# A helical minibinder against Stage 0 sporulation protein A homolog

A tyrosine on a helix of the target, Stage 0 sporulation protein A homolog, lay at the centre of the binding site, where all three helices of a 66-residue minibinder met it. Every structure and outcome described here was computed, and none was measured.

Target sequence: MKLCKILVIDDDFPVGYLIKISLEAEGYEAVLALSGEEGLEKARASPPDLITLDVLMPEMDGFEVMEALKRDEALNSIPVMMISVVNEIRKKKGMEMGAADYLLKPIDFDNLLDRMRGLEINEKERDED

Starting binder: QVSDKRIDKLLEDLKDGDSEKKIEQLKEYWEEQAEYAIENGSEAAKRIAIRLKAILERYEERKKKQ

Structure prediction before any mutation:
């Protein structure tokens, strides 16, 4: 399955918007959510093919969102790319929770797009063979 | 090439009320992405800068018609 729809969860509007723009420039459909709770609502309403998930958010942080996704049978197979400022403890925690990737802020958008393309090839089409 | 429909969809995220503040923030990011593209040969930053410019121009066009 080709990655077509991406849900971007980040409470910082300009950062989330730049991620959305970069994804749409590559032909993805990107939907922005400005909180963890909004992100979960949108994911349940229309399951995306991949989620980019900011870790440090008020109220519901990225780890809490990740736990909620993993508990929902409709959503627990969606690959999650976590994004945060440098912190090796958080990176280890995210990867142990099953995040598909973990990217650092400030975002290198060439790197983000390279990681997106890597996930598209490895996760969807190759495993079916 | 970015279609007018895609730029119009991106403008929806700039809702009235907060739009001037969002526009100011995006102008700063546009300058950063354009500079980064030149300094590092970044294709992603170049594409972002092009789209931000189109969004900012379309926003100003709509503002003048109101």
């Amino acid at each position: 399955m080709k990655l077509c729809k991406i849900l971007v969860i980040d409470d910082d509007f300009p950062v989330g918007y730049l991620i959305k723009i970069s994804l749409e420039a590559e032909g993805y459909e990107a939907v922005l959510a400005l909180s963890g709770e909004e992100g979960l609502e949108k994911a349940r309403a229309s399951p995306p093919d991949l989620i980019t998930l900011d870790v440090l958010m008020p109220e519901m942080d990225g780890f809490e969102v990740m736990e909620a996704l993993k508990r929902d049978e409709a959503l627990n197979s969606i690959p999650v790319m976590m994004i945060s400022v440098v912190n090796e403890i958080r990176k280890k925690k995210g990867m142990e929770m099953g995040a598909a990737d973990y990217l650092l802020k400030p975002i290198d958008f060439d790197n983000l797009l390279d990681r997106m393309r890597g996930l598209e090839i490895n996760e969807k089409e190759r495993d079916e063979d | 090439q970015v279609s007018d429909k895609r730029i119009d969809k991106l403008l929806e995220d700039l809702k009235d009320g907060d739009s001037e503040k969002k526009i100011e923030q995006l102008k700063e990011y546009w300058e950063e992405q354009a500079e980064y593209a030149i300094e590092n040969g970044s294709e992603a930053a170049k594409r972002i800068a092009i789209r931000l410019k189109a969004i900012l121009e379309r926003y100003e066009e709509r503002k003048k018609k109101q």

This tyrosine, target Tyr17, shared a hydrophobic surface with target Phe13, Pro14, Leu18, Ile21 and Phe109, bordered by the target's charged Lys20, Glu24, Glu26 and Asp110. Each design was made from and compared with the template, the best binder up to that point. Residues belong to the binder unless assigned to the target.

## The rim of the site

The first design introduced p.Gln25Trp in helix 2, where glutamine rested against target Pro14. With this mutation, the target was predicted to be held far more weakly. No reliable bound arrangement emerged, so the cause was uncertain, although the indole may have been too large for the space beside the proline.

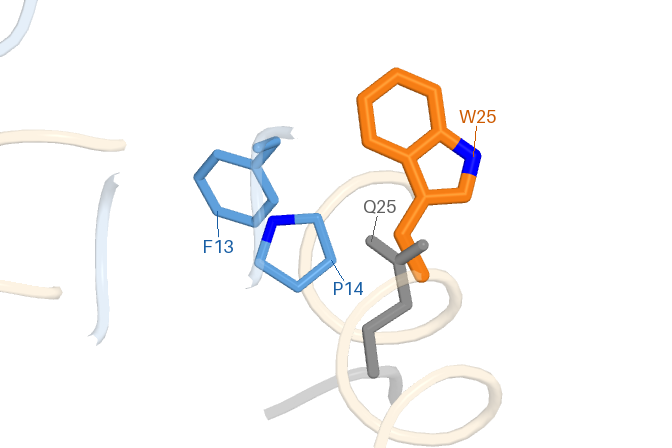
p.Gln25Trp near target Phe13 and Pro14, with the old side chain gray, the new one orange and target residues blue. Here and below, any dashes link polar atoms that lie close in one sampled model; the description keeps to bonds found in a majority of the models.

The mutation p.Arg6Lys replaced a helix 1 arginine that only grazed target Glu24. In this binder, it boosted predicted binding. Lysine kept the positive charge but formed no persistent contact, leaving the gain unexplained by the interface. This design became the template.

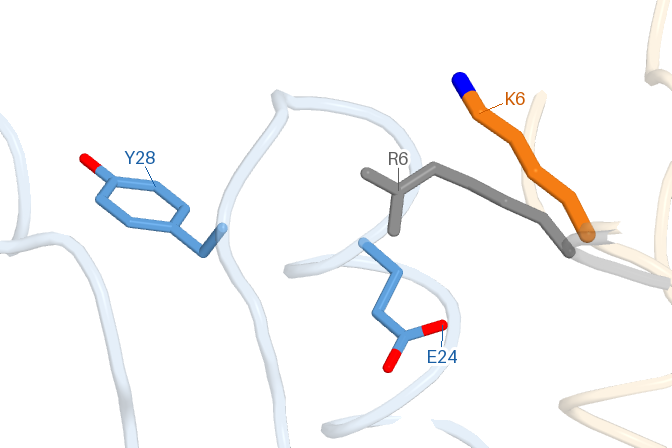
p.Arg6Lys near target Glu24 and Tyr28.

The next design combined p.Asp4Glu + p.Lys22Arg + p.Arg47Lys + p.Arg51Tyr. Asp4 had no lasting target contact, and Lys22 lay against target Phe13. In helix 3, Arg47 touched target Ala25 and formed a salt bridge with target Glu26, while Arg51 covered target Ile21 and Ala25. The variant's affinity was estimated to be higher than the template's, and all four mutations were carried forward.

The new side chains kept their predecessors' partners. Elsewhere, Lys6 gained a hydrogen bond to the backbone of target Glu24 and Leu52 reached target Leu18, while Leu10, Leu26 and Gln33 lost some packing. Tyrosine may have suited the nonpolar patch better than arginine, but no mutation could be credited individually.

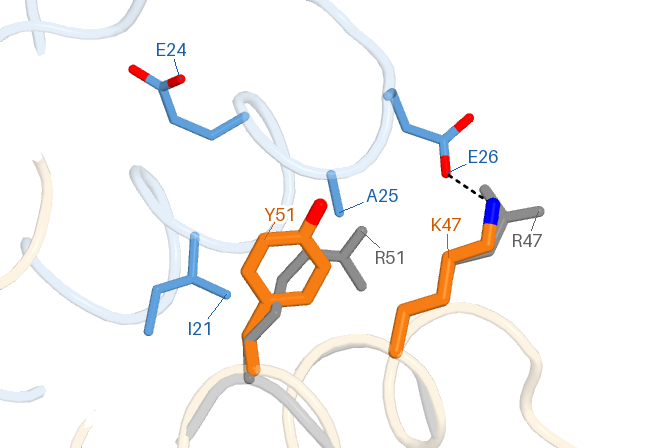
p.Arg51Tyr + p.Arg47Lys beside target Ile21, Glu24, Ala25 and Glu26.

## Around target Tyr17, Lys20 and Ile21

Mutations in all three helices came together in p.Asp13Trp + p.Leu26Met + p.Ile48Trp + p.Tyr51Ile. Asp13 had leaned on target Tyr17 and formed a salt bridge with target Lys20, and Leu26 had met target Phe13 and Tyr17. Ile48 had sat among target Ile21, Ser22 and Phe109, with Tyr51 over target Ile21 and Ala25. Introducing the set gave much looser predicted binding. The binder could not be placed with confidence. Loss of the salt bridge and crowding at position 48 were both plausible causes.

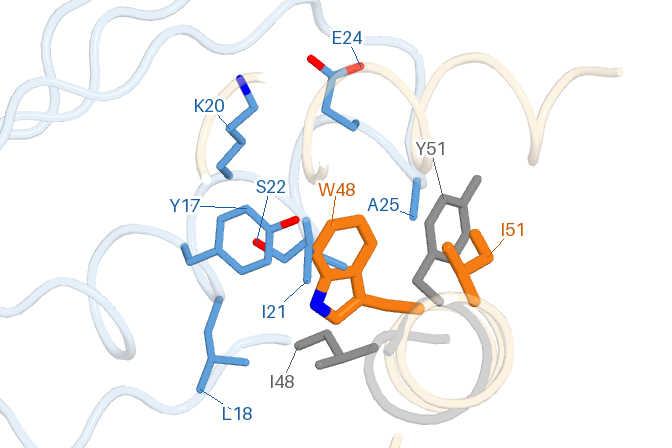
p.Ile48Trp + p.Tyr51Ile, overlaid on the template's pose, near target Tyr17, Ile21, Ser22 and Ala25.

On its own, p.Asp13Leu exchanged the aspartate beside target Tyr17 and Lys20 for a nonpolar residue of similar shape. Computed affinity relative to the template was far lower, and no dependable complex was obtained. Because leucine cannot pair with lysine's charge, the result suggested that the carboxylate mattered.

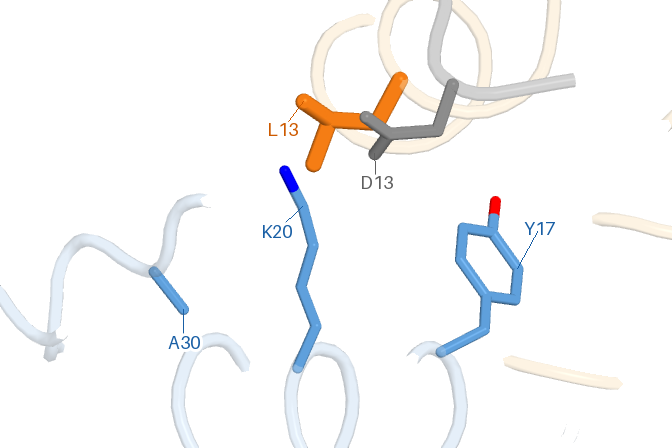
p.Asp13Leu, overlaid on the template's pose, near target Tyr17, Lys20 and Ala30.

In helix 3, p.Ile55Val shortened a side chain that contacted target Tyr17 and Ile21. The target was expected to be held about equally tightly, and the template was retained. Valine only brushed target Tyr17, but Leu52 now reached that ring, Leu10 met target Ile21, and Lys6 paired with target Glu24. These adjustments may have offset the missing methyl group.

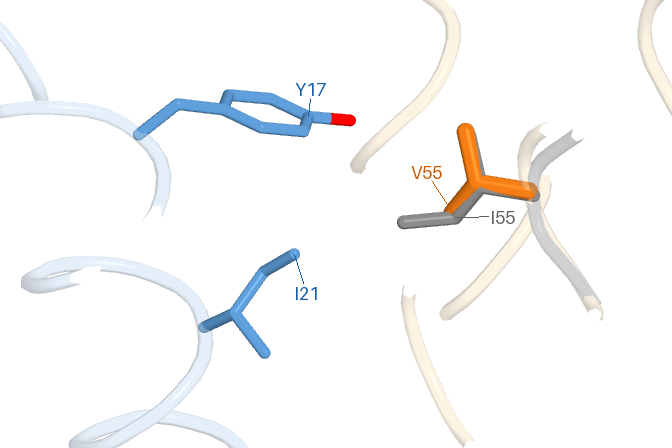
p.Ile55Val beside target Tyr17 and Ile21.

Another design carried p.Lys6Arg + p.Leu10Asn + p.Asp13Pro + p.Leu52Asp. In the template, Lys6 bonded to the backbone of target Glu24, and Leu10 made a backbone hydrogen bond to target Tyr17 while touching target Lys20. Asp13 engaged the same tyrosine and lysine, and Leu52 lay against target Leu18 and Ile21. Together, the mutations sharply reduced predicted binding and left no trustworthy pose. Proline probably disturbed helix 1 as well as removing the salt bridge, and polar replacements for the leucines may have added to the cost.

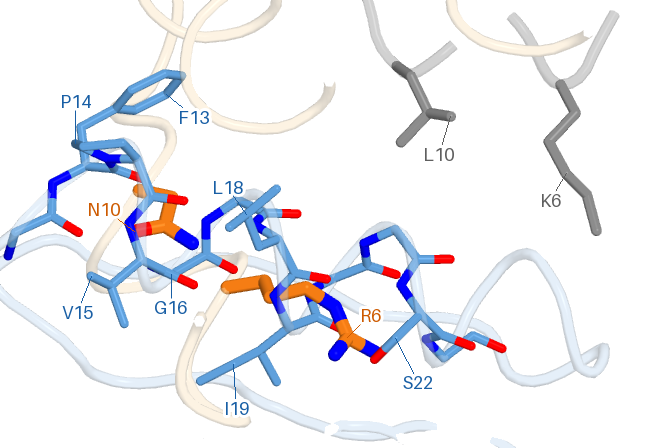
p.Leu10Asn + p.Lys6Arg, overlaid on the template's pose, with the target segment from Asp12 to Leu23.

The mutation p.Leu14Tyr placed an aromatic ring where a helix 1 leucine nestled against target Phe13 and Tyr17. This variant's affinity was estimated to be far below the template's. Tyrosine kept both partners, yet Asp13 parted from target Tyr17, Lys47 from target Ala25, and Leu52 from target Ile21. The larger ring may have shifted the binder enough to loosen packing elsewhere.

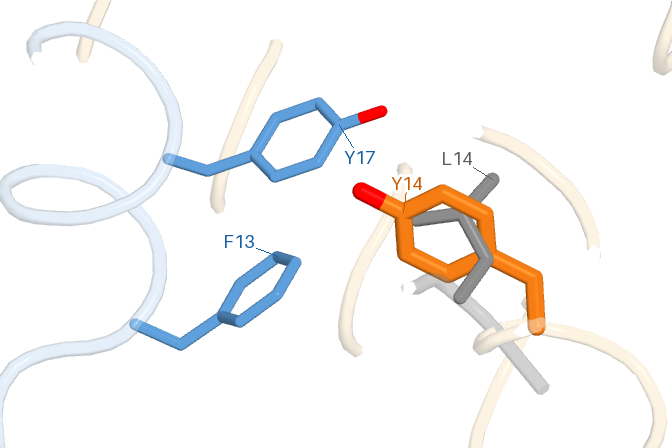
p.Leu14Tyr against target Phe13 and Tyr17.

## The flanks of helices 1 and 2

With p.Leu11Glu, a charge replaced a leucine that made only glancing contact with target Tyr17. Looser binding followed in the model. Glu11 had no stable target partner, the hydrogen bonds from Lys6 to the target Glu24 backbone and from Leu10 to target Tyr17 disappeared, and Asp16 approached the like-charged target Glu38. Although Lys6 gained a salt bridge, the pattern suggested that Leu11 had helped position helix 1.

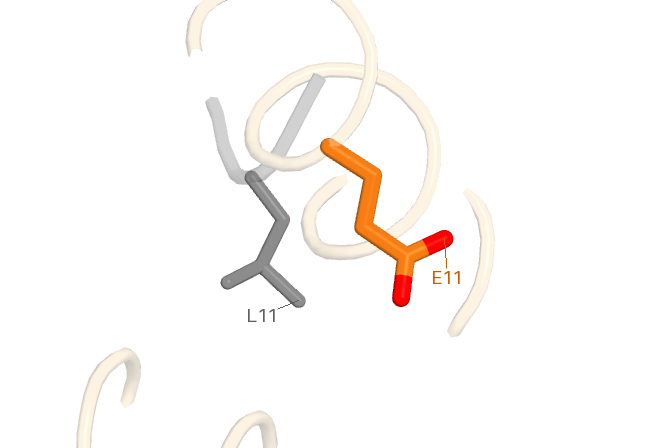
p.Leu11Glu, with the template overlaid on the variant's pose.

Nearby, p.Lys9Glu reversed the charge of a residue that skimmed target Glu24 and Glu29. Predicted affinity was similar to that of the template, which stayed in place. Glu9 sat close to the negative target Glu24, but a new salt bridge from Lys6 to that residue may have balanced the repulsion.

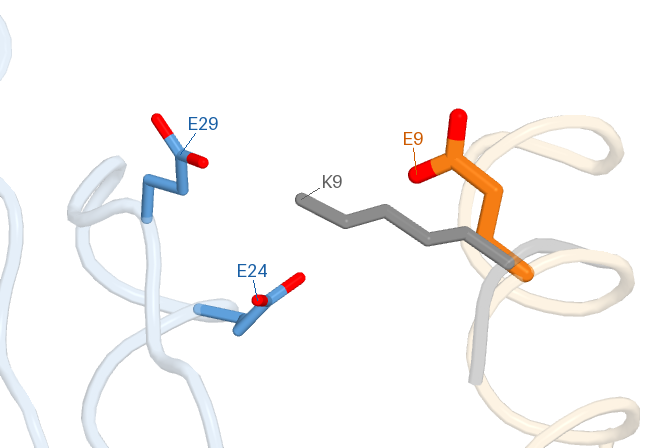
p.Lys9Glu near target Glu24 and Glu29.

In helix 2, p.Tyr36Arg replaced a ring that scarcely reached target Asp108. With arginine there, the target was predicted to be held more tightly, and this design became the template. Arg36 made no persistent contact itself. Lys6 gained a salt bridge with target Glu24, Leu10 met target Ile21 and Leu26 met target Pro14, while Leu52 left target Leu18. Longer-range attraction to target Asp108 and Asp110 was a possible explanation, though the contacts did not establish it.

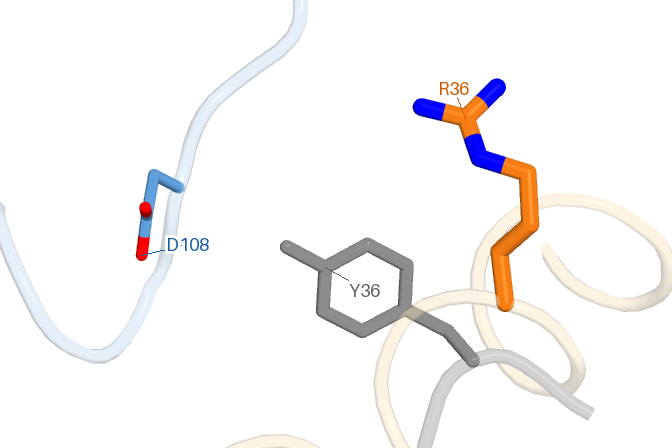
p.Tyr36Arg near target Asp108.

## The central helix of the site and its acidic border

The mutation p.Asp13Tyr altered the aspartate that touched target Tyr17 and paired with target Lys20. In this binder, it greatly reduced predicted binding. Tyrosine spread across target Phe13, Tyr17, Lys20 and Leu32, but the salt bridge was gone, as were the hydrogen bonds from Leu10 to target Tyr17 and from Lys6 to the target Glu24 backbone. As with leucine here, an uncharged side chain apparently could not stand in for the charge pair.

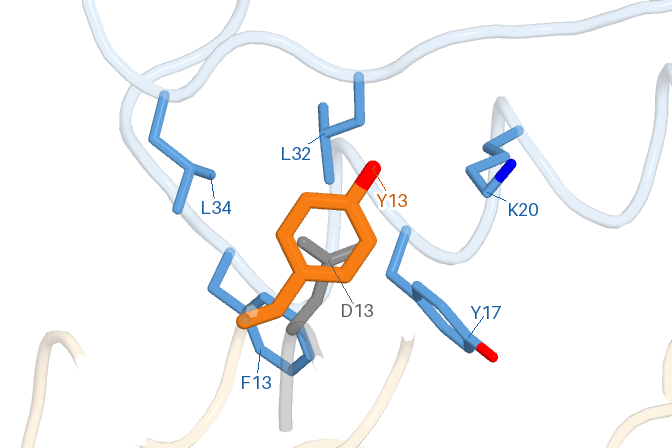
p.Asp13Tyr near target Phe13, Tyr17, Lys20 and Leu32, with the template overlaid on the variant's pose.

The template containing Arg36 then received p.Ile55Val, again trimming the residue against target Tyr17 and Ile21. Affinity was estimated to be close to the template's, and isoleucine was kept. Valine once more made only faint contact with target Tyr17, suggesting that the extra methyl group contributed little.

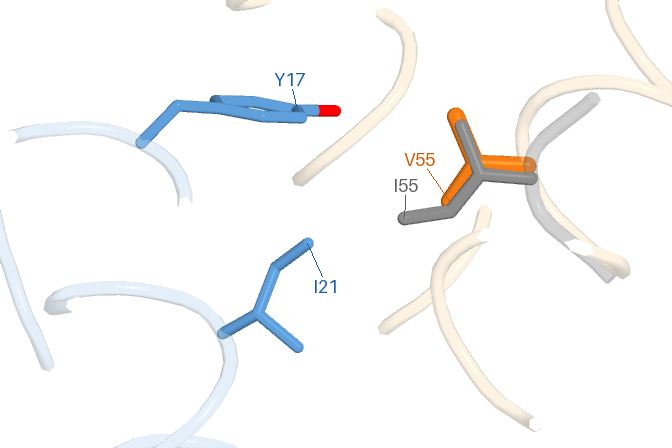
p.Ile55Val with target Tyr17 and Ile21.

The reversion p.Lys6Arg replaced a lysine that now formed a salt bridge with target Glu24 and hydrogen bonds to the backbone of target Glu24 and Tyr28. Introducing it left modelled binding about steady, so lysine remained. Arginine preserved these interactions and also reached target Gly27, while Trp30 lost contact with target Phe109. Lysine's earlier advantage did not recur, so the preference may have depended on the surrounding sequence.

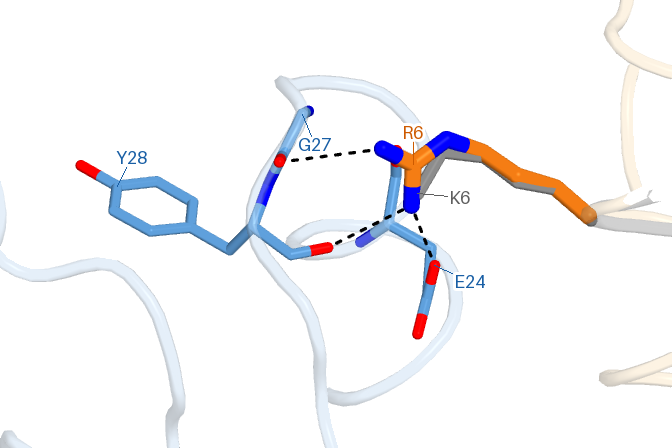
p.Lys6Arg beside target Glu24, Gly27 and Tyr28.

With p.Leu11Ile, the leucine at the fringe of target Tyr17 became its isomer. Computed affinity relative to the template was similar, and the mutation was not adopted. Isoleucine likewise hardly met the ring. Set beside the glutamate result, this suggested that hydrophobic character mattered more here than exact shape.

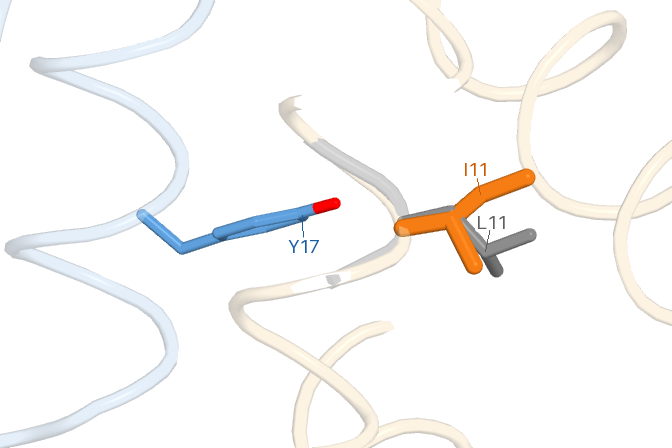
p.Leu11Ile near target Tyr17.

Helix 3 was changed by p.Glu43Arg + p.Ala44Val + p.Lys47Glu + p.Leu52Met. Glu43 and Ala44 had made backbone hydrogen bonds to target Asp110, with Ala44 also against target Phe109. Lys47 had touched target Ala25 and paired with target Glu26, and Leu52 had contacted target Ile21. With this set, the target was expected to be held more weakly, and the template stood.

Arg43 took over the salt bridge to target Glu26, but Glu47 brought a like charge beside that residue. Val44 extended to target Leu113 and Met52 still met target Ile21, yet both backbone bonds to target Asp110 were lost. Repulsion and the missing bonds probably outweighed the added packing, although the individual effects could not be separated.

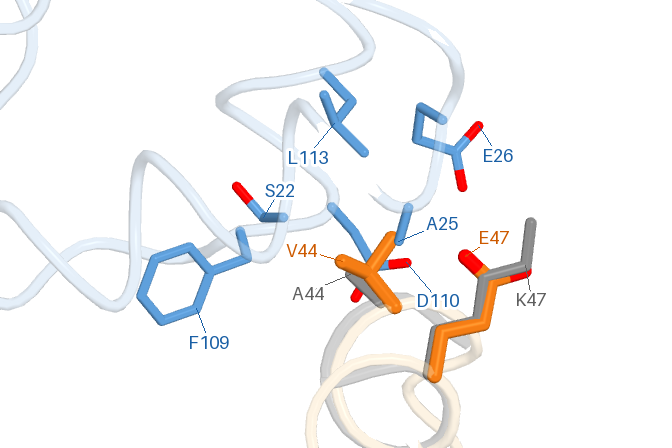
p.Ala44Val + p.Lys47Glu near target Ala25, Glu26, Phe109, Asp110 and Leu113.

## The whole interface

The best design carried p.Asp4Glu + p.Arg6Lys + p.Lys22Arg + p.Tyr36Arg + p.Arg47Lys + p.Arg51Tyr. It was predicted to bind far better than the starting binder, and its interface was modelled with confidence.

Final binder: QVSEKKIDKLLEDLKDGDSEKRIEQLKEYWEEQAERAIENGSEAAKKIAIYLKAILERYEERKKKQ

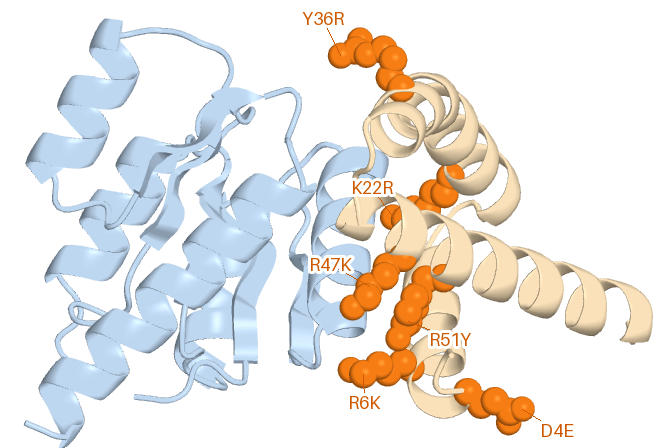
The final complex, with the target pale blue, the binder pale orange and side chains that differ from the start as orange spheres.

The predictions favored a hydrophobic binder face with matched charges at its edge. Leu10, Leu14 and Leu26 surrounded target Tyr17, Tyr29 and Trp30 covered target Leu18, and Ile48, Tyr51, Leu52 and Ile55 enclosed target Ile21. The clearest polar preference was for aspartate at position 13, opposite target Lys20. The favored designs also had lysine or arginine at position 6 near target Glu24, a positive residue at 47 facing target Glu26, arginine at 36, and hydrogen bonds from Ser42 and the start of helix 3 to target Asp110.

Valine at 55, isoleucine at 11 and glutamate at 9 were tolerated. The predictions disfavored losing the charge at 13, placing large aromatic rings at 14 or 25, and making position 11 acidic. Less certainly, because they were tested only in combinations, they also argued against bulk at 48, polar residues at 10 and 52, and a negative charge at 47.